Minibinder design against a bacterial MORN repeat variant

The target was a MORN repeat variant from Bacteria, possibly a single domain: MKRNLTIIFFVLIYNICNSQHSERFLEFVKDLKEIGCKTDTTYYKNGNIRWIESWITYEYNSEEYSTGSGRQVQYYKNGQLANESYLDKYGNILSWKGFDRNGNKTIESVTTEIDSDAESLTELFNSTTDTKFKRYNRLYKCLRKSGNCYLHKEGERVNGKKKGVWTTYYDNGKIKKKKEY

The starting binder had 63 residues: MRRRRRFGFIFITFEDPNGRLYIIDVRVLQDGTVVLEIFDKDRDTYTRTTITLEEFEELLDEI

Backbone model:
Amino acid sequence: MKRNLTIIFFVLIYNICNSQHSERFLEFVKDLKEIGCKTDTTYYKNGNIRWIESWITYEYNSEEYSTGSGRQVQYYKNGQLANESYLDKYGNILSWKGFDRNGNKTIESVTTEIDSDAESLTELFNSTTDTKFKRYNRLYKCLRKSGNCYLHKEGERVNGKKKGVWTTYYDNGKIKKKKEY
Amino acid sequence: MRRRRRFGFIFITFEDPNGRLYIIDVRVLQDGTVVLEIFDKDRDTYTRTTITLEEFEELLDEI
Repeated sequence: MKRNLTIIFFVLIYNICNSQHSERFLEFVKDLKEIGCKTDTTYYKNGNIRWIESWITYEYNSEEYSTGSGRQVQYYKNGQLANESYLDKYGNILSWKGFDRNGNKTIESVTTEIDSDAESLTELFNSTTDTKFKRYNRLYKCLRKSGNCYLHKEGERVNGKKKGVWTTYYDNGKIKKKKEY
Repeated sequence: MRRRRRFGFIFITFEDPNGRLYIIDVRVLQDGTVVLEIFDKDRDTYTRTTITLEEFEELLDEI
């Protein structure tokens, strides 16, 4: 019983992650030929890591196209993690987290749907307005006086605009307000 | 044929001297245009703007 529930749980999580792209989007990208990947590390003057960037390169129409893919990391100069994100193989954001200089999480976002109005691979690579996404956001707030950090707001954005129910919390976790967009 | 590059999203977290947090989505287009989506966390607002690649490099030097 518990073993089967664990398997079902992993299958459900796996399917949720893999269902972010529409079938139409996947049809567009199926002809991309992956020809390479690399990870680049950039440093501050003091020797601390600034960026870790993962890249993938495709061949299409006798040209090379490169985009960010996989794990992307930014650090503050003091060595504290500032941002961590995960991209799909096509440069779309799957998830990301932001932190302040003291290591407190300030925001996290998970992409739940990725689609595009593009009608070809060429159009997809030449346009910034044709990727459509739904993301669930959690915004955290840290009180200056107490230093307490808590979930302040959460809700969905569709193409950057708030949608559906947004919940605002007091610093004790109780619901302060719900608003629908 | 020219090599073309689609620069995927990079998230830049920037904290100004007053402690205000900005999160910047960066996308570099094939023609060198850079699209920024700037989230002002304290105001809970998004601003979309475009700059040149040179302007973007100057922005990186400031943050």

All structures were computer models, and every binding effect was predicted from them rather than measured.

Candidate 1 made the loop mutation F9S, where the binder's Phe9 had only grazed target Leu87, Gly91 and Ile93. It yielded a binder predicted to grip the target more firmly than the starting design, and became the reference, the best design so far. Ser9 formed a backbone hydrogen bond with target Gly91, and binder Phe7 gained packing against target Tyr58, Ser66 and Tyr90. Removing a poorly used ring probably let the loop settle closer.

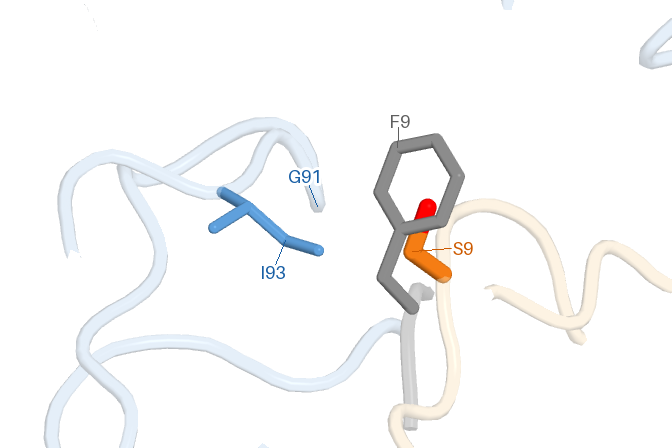
F9S beside target Gly91 and Ile93, with the old side chain gray, the new one orange and target residues blue. The close-ups each come from a single predicted structure, whose polar contacts are dashed; a bond that most other predictions lack is treated as absent in the text.

Candidate 2 combined D25G, L60N and I63L. Asp25 and Ile63 had made only glancing contacts, while the backbone of helical Leu60 hydrogen-bonded to target Arg50. The variant was predicted to be far less able to bind and was dropped. No reliable pose emerged. Glycine in a strand or asparagine replacing a helical leucine may have unsettled the fold.

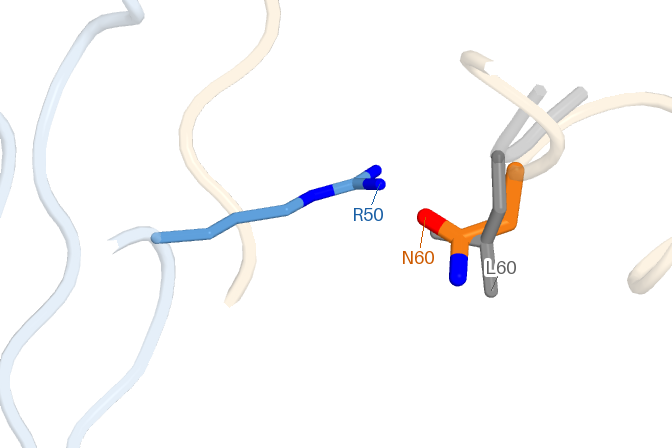
L60N beside target Arg50.

Candidate 3 carried V35N, in the third strand, where Val35 had no stable target contact. Recognition of the target was expected to improve, and the mutation was kept. Asn35 also lacked a stable contact, but nearby binder Glu37 gained a salt bridge to target Arg135. The benefit seemed indirect, and its cause remained unclear.

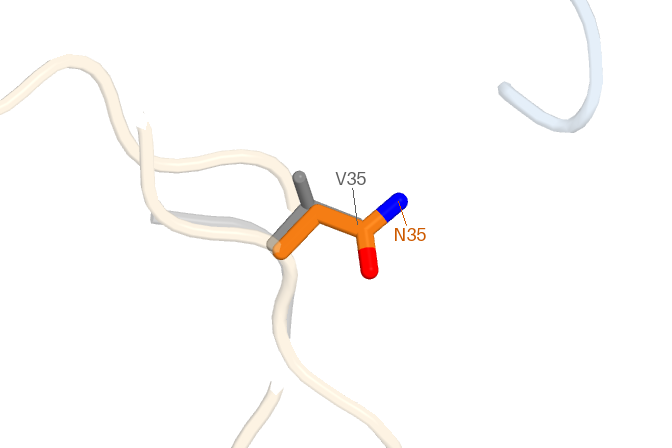
V35N, with no target residue close enough to draw.

Candidate 4 tried D25E in the second strand, where Asp25 had just reached target Arg135. Following this mutation, predicted binding was reduced, and the reference stood. The longer Glu25 formed a salt bridge with Arg135, but binder Glu37 lost its own, and binder Arg3 and Asp44 lost backbone hydrogen bonds. The new ion pair apparently just displaced an existing one.

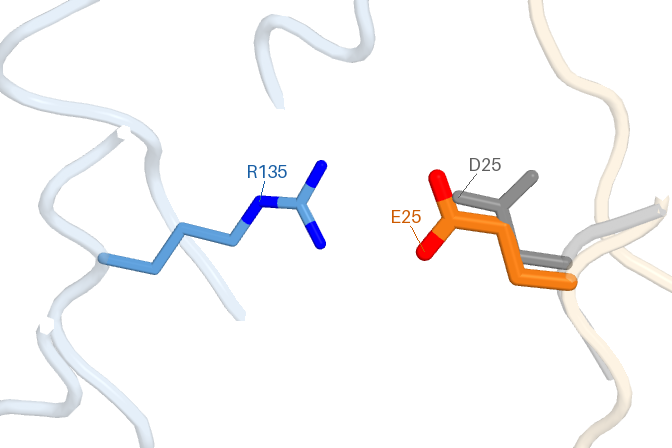
D25E beside target Arg135.

Candidate 5 combined R3K, R6K, Q30L and D44M. Arg3, Arg6 and Gln30 had touched target Glu63, Trp55 and Asn126 respectively, and Asp44 had formed salt bridges with target Lys153, Arg157 and Lys162. The resulting binder gripped less firmly in the prediction and was discarded. Leu30 gained packing, but Lys3 lacked the salt bridge to Glu63, and Met44 merely rested on target Leu139 and Lys153. Removing the acid from a positive cluster was a plausible cause, though never tested alone.

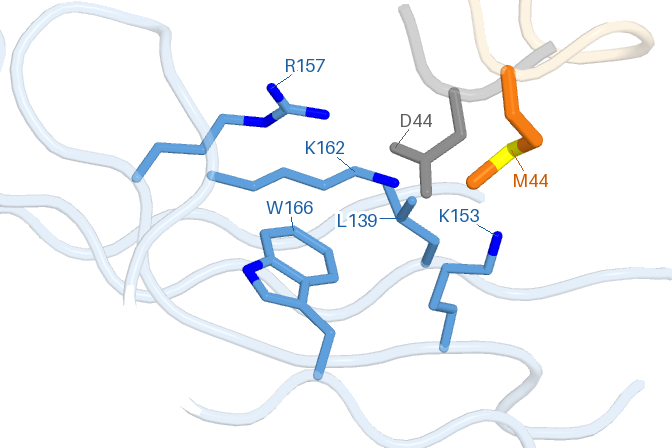
D44M among target Leu139, Lys153, Arg157 and Lys162.

Candidate 6 brought I23F, E37H and I63V. In the second strand, Ile23 had lain against target Trp96; Glu37 had paired with target Arg135, and Ile63 had skimmed target Arg50. This variant was predicted to be better able to bind and became the reference. Phe23 spread across target Trp96, Gly98 and Ile107, His37 gave up the salt bridge, and Val63 stayed peripheral. The larger ring may have filled the space above the glycine, although the credit could not be divided.

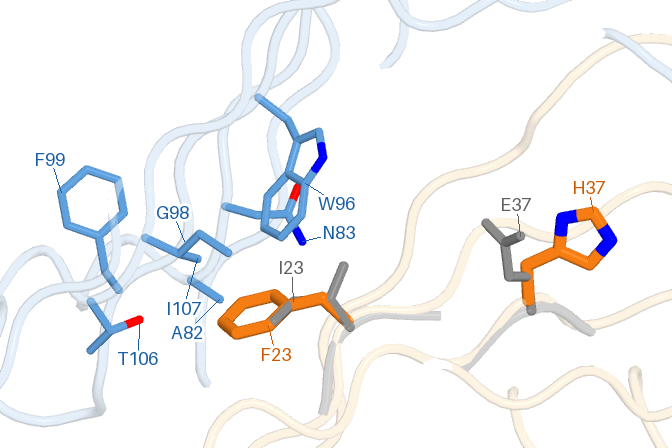
I23F and E37H, with target Trp96, Gly98 and Ile107.

Candidate 7 combined R5K, F11L, L29K and F39Y. Arg5 had engaged target Glu63, Tyr65 and Ser66, and Phe11, in the first strand, had covered target Asn83, Ile93 and Trp96. Leu29 had touched target Ser127, and Phe39 target Ile107. Recognition was expected to improve, and all four mutations were carried forward. Lys5 added a backbone hydrogen bond to target Glu64, Leu11 added one to Asn83, and Lys29 and Tyr39 kept the same partners. Closer backbone pairing may have been responsible.

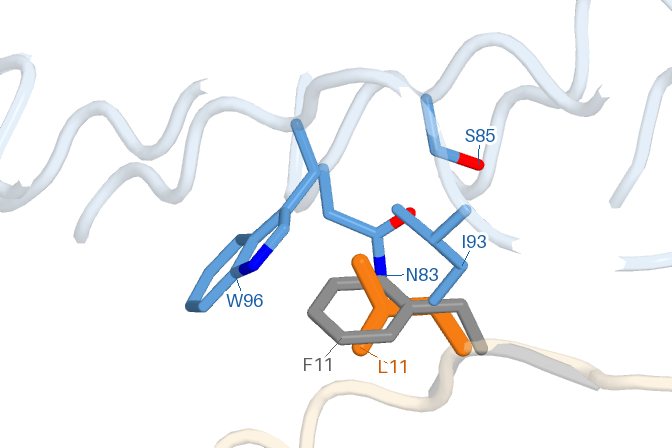
F11L beside target Asn83, Ile93 and Trp96.

Candidate 8 made R4A, K5R, L11Q and D25G. Arg4 had bonded to target Glu64 and Ser66, Lys5 to target Glu63, and Leu11 had packed against target Asn83 and Trp96; Asp25 was marginal. Computed binding was reduced, so none was kept. Ala4 lost the side-chain bonds, Arg5 behaved much like lysine, and Gly25 made no lasting contact. Gln11 lost the hydrogen bond to Asn83, and its polar amide perhaps suited the Trp96 surface poorly.

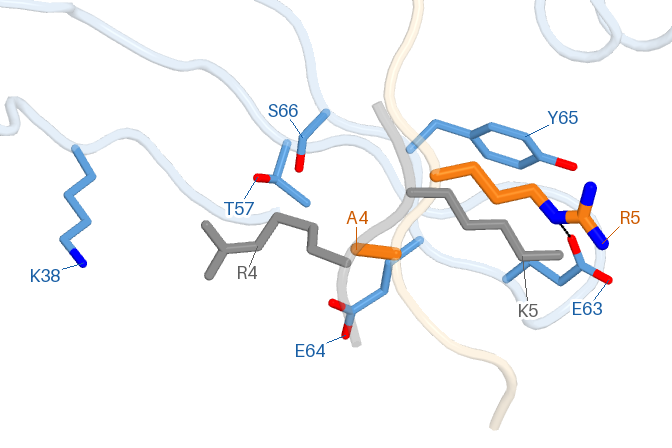
K5R and R4A beside target Glu63, Glu64, Tyr65 and Ser66.

Candidate 9 tried T13K, F23Y and Q30L. Thr13 had hydrogen-bonded to target Gln74 and Asn83, Phe23 had covered the target's Trp96 patch, and Gln30 had bonded to the backbone of target Phe125. These yielded a binder predicted to hold less firmly, and it was set aside. Tyr23 added hydrogen bonds to target Phe99 and Thr106, but Leu30 lost its bond, and Lys13 placed a positive charge near target Arg101. That repulsion may have outweighed the gains.

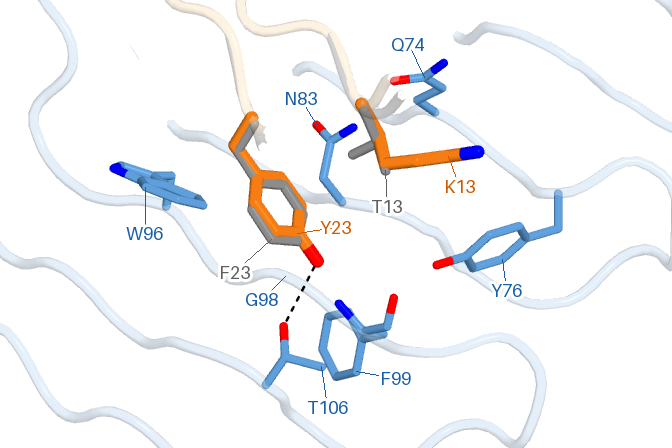
F23Y and T13K, with target Gln74, Asn83, Trp96, Phe99 and Thr106.

Candidate 10 carried the loop mutations R4P, R6Q and D31N. Arg4 had paired with target Glu64, Arg6 had rested on target Trp55, and Asp31 had no regular partner. The variant was judged about as able to bind in the model, leaving the reference in place. Pro4 packed against target Thr57, Glu64 and Tyr65, Gln6 still met Trp55, and Asn31 stayed free. Neither arginine's charge appeared essential.

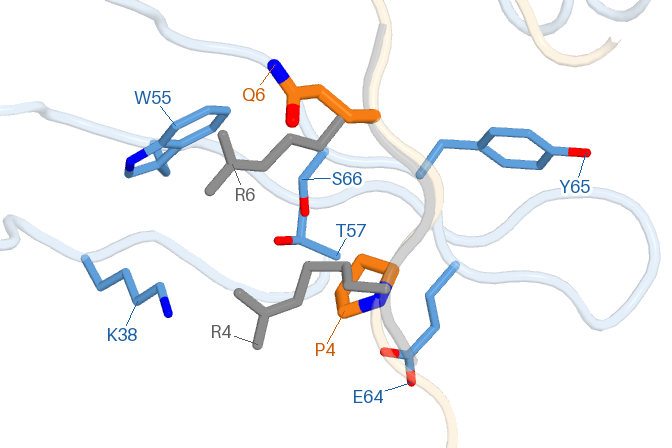
R4P and R6Q beside target Trp55, Thr57, Glu64 and Tyr65.

Candidate 11 combined F7I, G8T, I12M and L21F. Phe7 had nestled among target Tyr58, Tyr65, Tyr90, Leu124 and Phe125, with Gly8 lightly touching alongside. Ile12 had met target Trp51, and Leu21 target Asp100. Recognition was expected to deteriorate sharply, and the set was rejected. The model found no dependable pose. Losing the ring from an aromatic pocket and crowding the adjacent glycine position were plausible, unconfirmed causes.

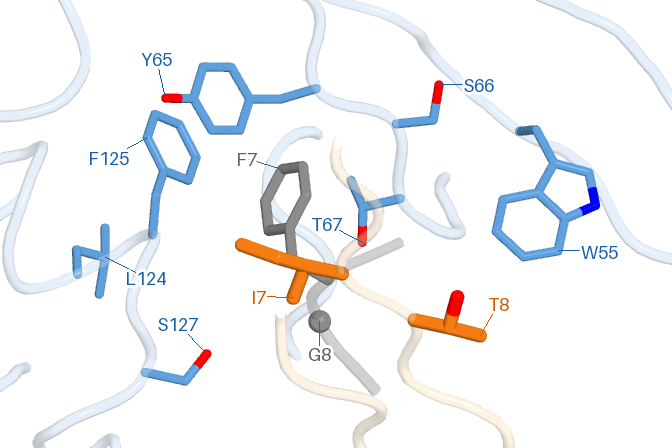
F7I and G8T near target Tyr65, Thr67, Leu124 and Phe125.

Candidate 12 made L11M, where Leu11 had packed against target Asn83 and Trp96. Predicted binding was essentially unaltered, and leucine stayed. Met11 kept that packing without the backbone hydrogen bond, suggesting that either medium-sized hydrophobic side chain fitted.

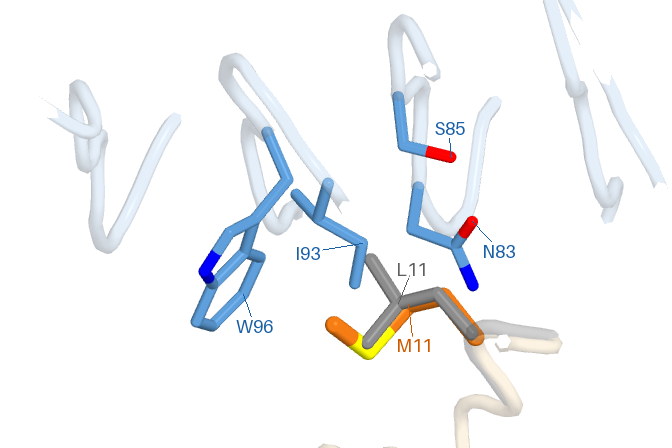
L11M beside target Asn83, Ile93 and Trp96.

Candidate 13 brought R2S, R6P, F7L and K29R. Arg2 had brushed the target near Glu63, Arg6 had touched target Trp55, Phe7 had filled the aromatic pocket, and Lys29 had met target Ser127. The resulting binder had a weaker predicted grip and was dropped. Arg29 gained a salt bridge to target Asp130, and Ser2 remained marginal. However, Pro6 left Trp55, Leu7 retained only Phe125, and binder Lys5 lost its bonds to target Glu63 and Glu64. The smaller side chain or the proline probably dislodged the loop.

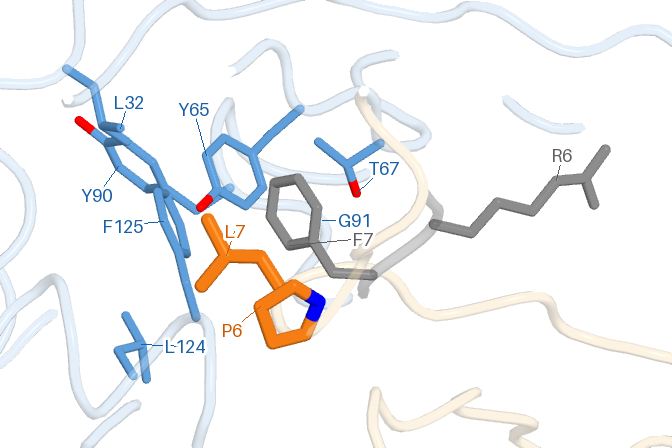
F7L and R6P near target Tyr65, Tyr90 and Phe125, with the old binder laid onto the new pose.

Candidate 14 tried T13A in the first strand. Thr13 had packed against target Tyr76 and Ala82 and bonded to target Gln74 and Asn83. The variant was predicted to be about as able to bind and was not adopted. Ala13 kept the backbone bond to Gln74 and the Ala82 contact, so the hydroxyl seemed dispensable.

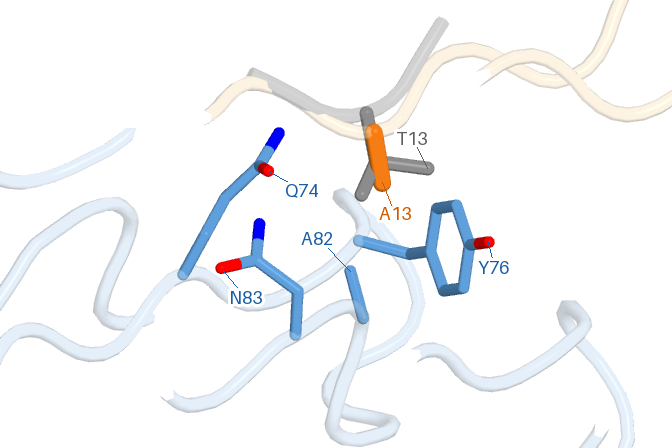
T13A beside target Gln74, Tyr76, Ala82 and Asn83.

Candidate 15 combined R2D, Q30V, H37L and E62T. Gln30 had engaged target Phe125 and Asn126, while Arg2, His37 and Glu62 had little or no contact. Recognition was expected to continue much as before, and the reference stood. Val30 packed against target Tyr65 and bonded to Phe125 through its backbone, Leu37 reached target Asn159, and Asp2 and Thr62 stayed free. Gains at the edge apparently balanced losses elsewhere.

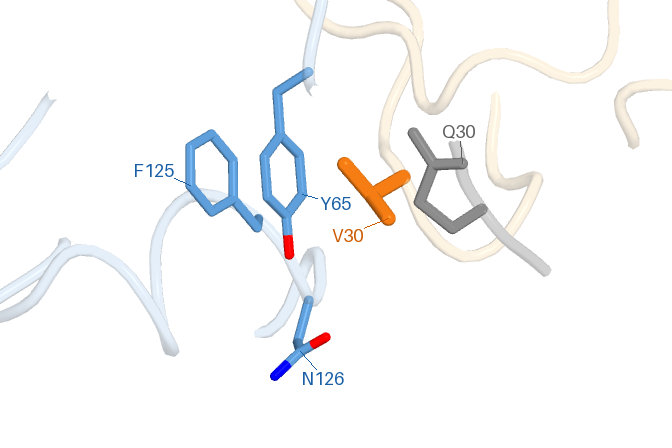
Q30V beside target Tyr65, Phe125 and Asn126.

Candidate 16 carried R4P, D31N and K41V. Arg4 had bonded to target Glu64 and Ser66, Asp31 was unpartnered, and Lys41 had touched target Thr106 and bonded to the backbone of target Tyr140. Modelled binding was practically unaltered, so nothing was kept. Pro4 again offered only packing, Asn31 stayed free, and Val41 retained just Thr106, implying that the lysine's hydrogen bond added little.

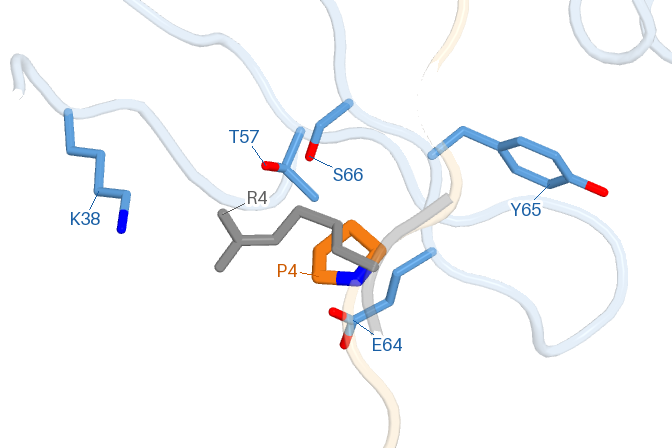
R4P with target Thr57, Glu64, Tyr65 and Ser66.

Candidate 17 made K5E, G8H, K29A and R48Y. Lys5 had paired with target Glu63, Gly8 had skirted target Thr67 and Gly91, Lys29 had touched target Ser127, and Arg48 had bonded to target Asn159. These yielded a binder predicted to grip far less firmly, and it was discarded. His8, Ala29 and Tyr48 all found contacts, but Glu5 was nearly detached, and binder Phe7 lost target Tyr58 and its backbone bond to Ser66. Repulsion from target Glu63 and Glu64, perhaps with crowding by His8, likely pushed the loop away.

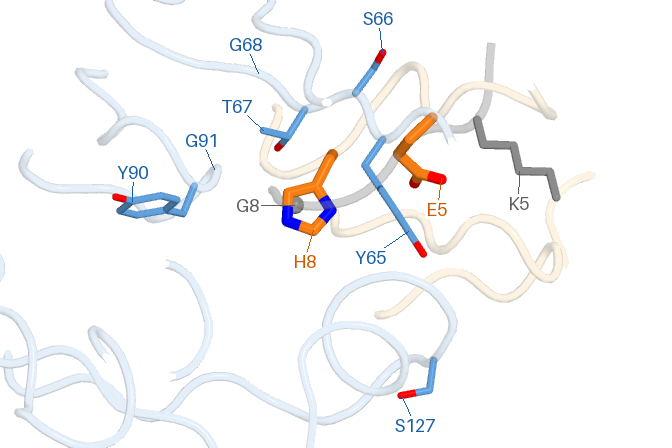
G8H and K5E near target Tyr65, Ser66, Thr67 and Gly91.

Candidate 18 made R4P alone, removing the arginine that had bonded to target Glu64 and Ser66. The variant was predicted to be about as able to bind, and the reference stayed. Pro4 simply packed against Glu64, indicating that those bonds mattered little.

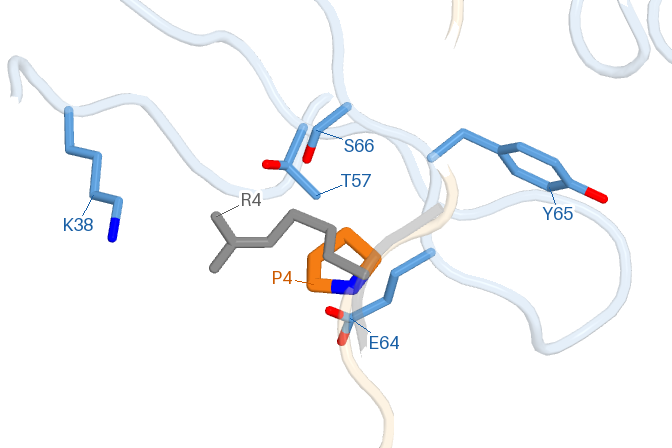
R4P beside target Glu64 and Ser66.

The best design was candidate 7, carrying R5K, F9S, F11L, I23F, L29K, V35N, E37H, F39Y and I63V. It had a confidently modelled interface and was predicted to bind far better than the starting design.

Its sequence was: MRRRKRFGSILITFEDPNGRLYFIDVRVKQDGTVNLHIYDKDRDTYTRTTITLEEFEELLDEV

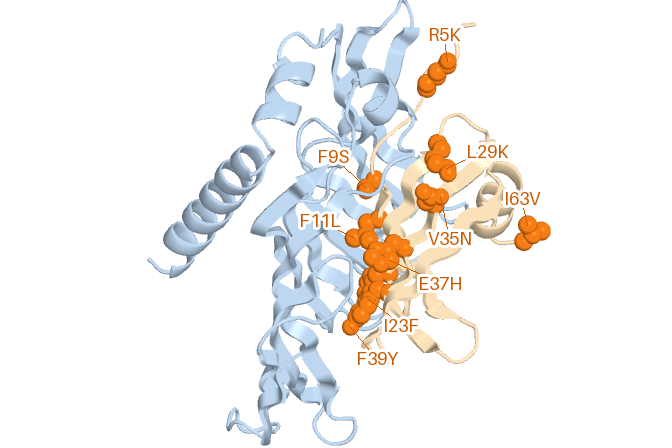
The whole final complex, with the target pale blue, the binder pale orange and side chains that differ from the start as orange spheres.

Overall, the predictions favored a binder whose N-terminal loop paired its backbone with target Glu64 and Ser66. That loop did best with a positive residue at binder position 5 facing target Glu63, Phe7 in the aromatic pocket, Gly8 beside it and a small serine at 9. On the binder's strands, they favored leucine or methionine at 11 and phenylalanine at 23 against target Trp96, a small uncharged residue at 13, and Asp44 facing target Lys153, Arg157 and Lys162. Asn35 helped indirectly, and position 4 tolerated proline. Many of these preferences were inferred from combined mutations.

The predictions disfavored designs with an acid at binder position 5, an aliphatic residue at 7, a larger residue at 8, glutamine at 11, lysine at 13, glutamate or glycine at 25, or no acid at 44. An added salt bridge or hydrogen bond did not help predicted binding when established contacts were lost along with it.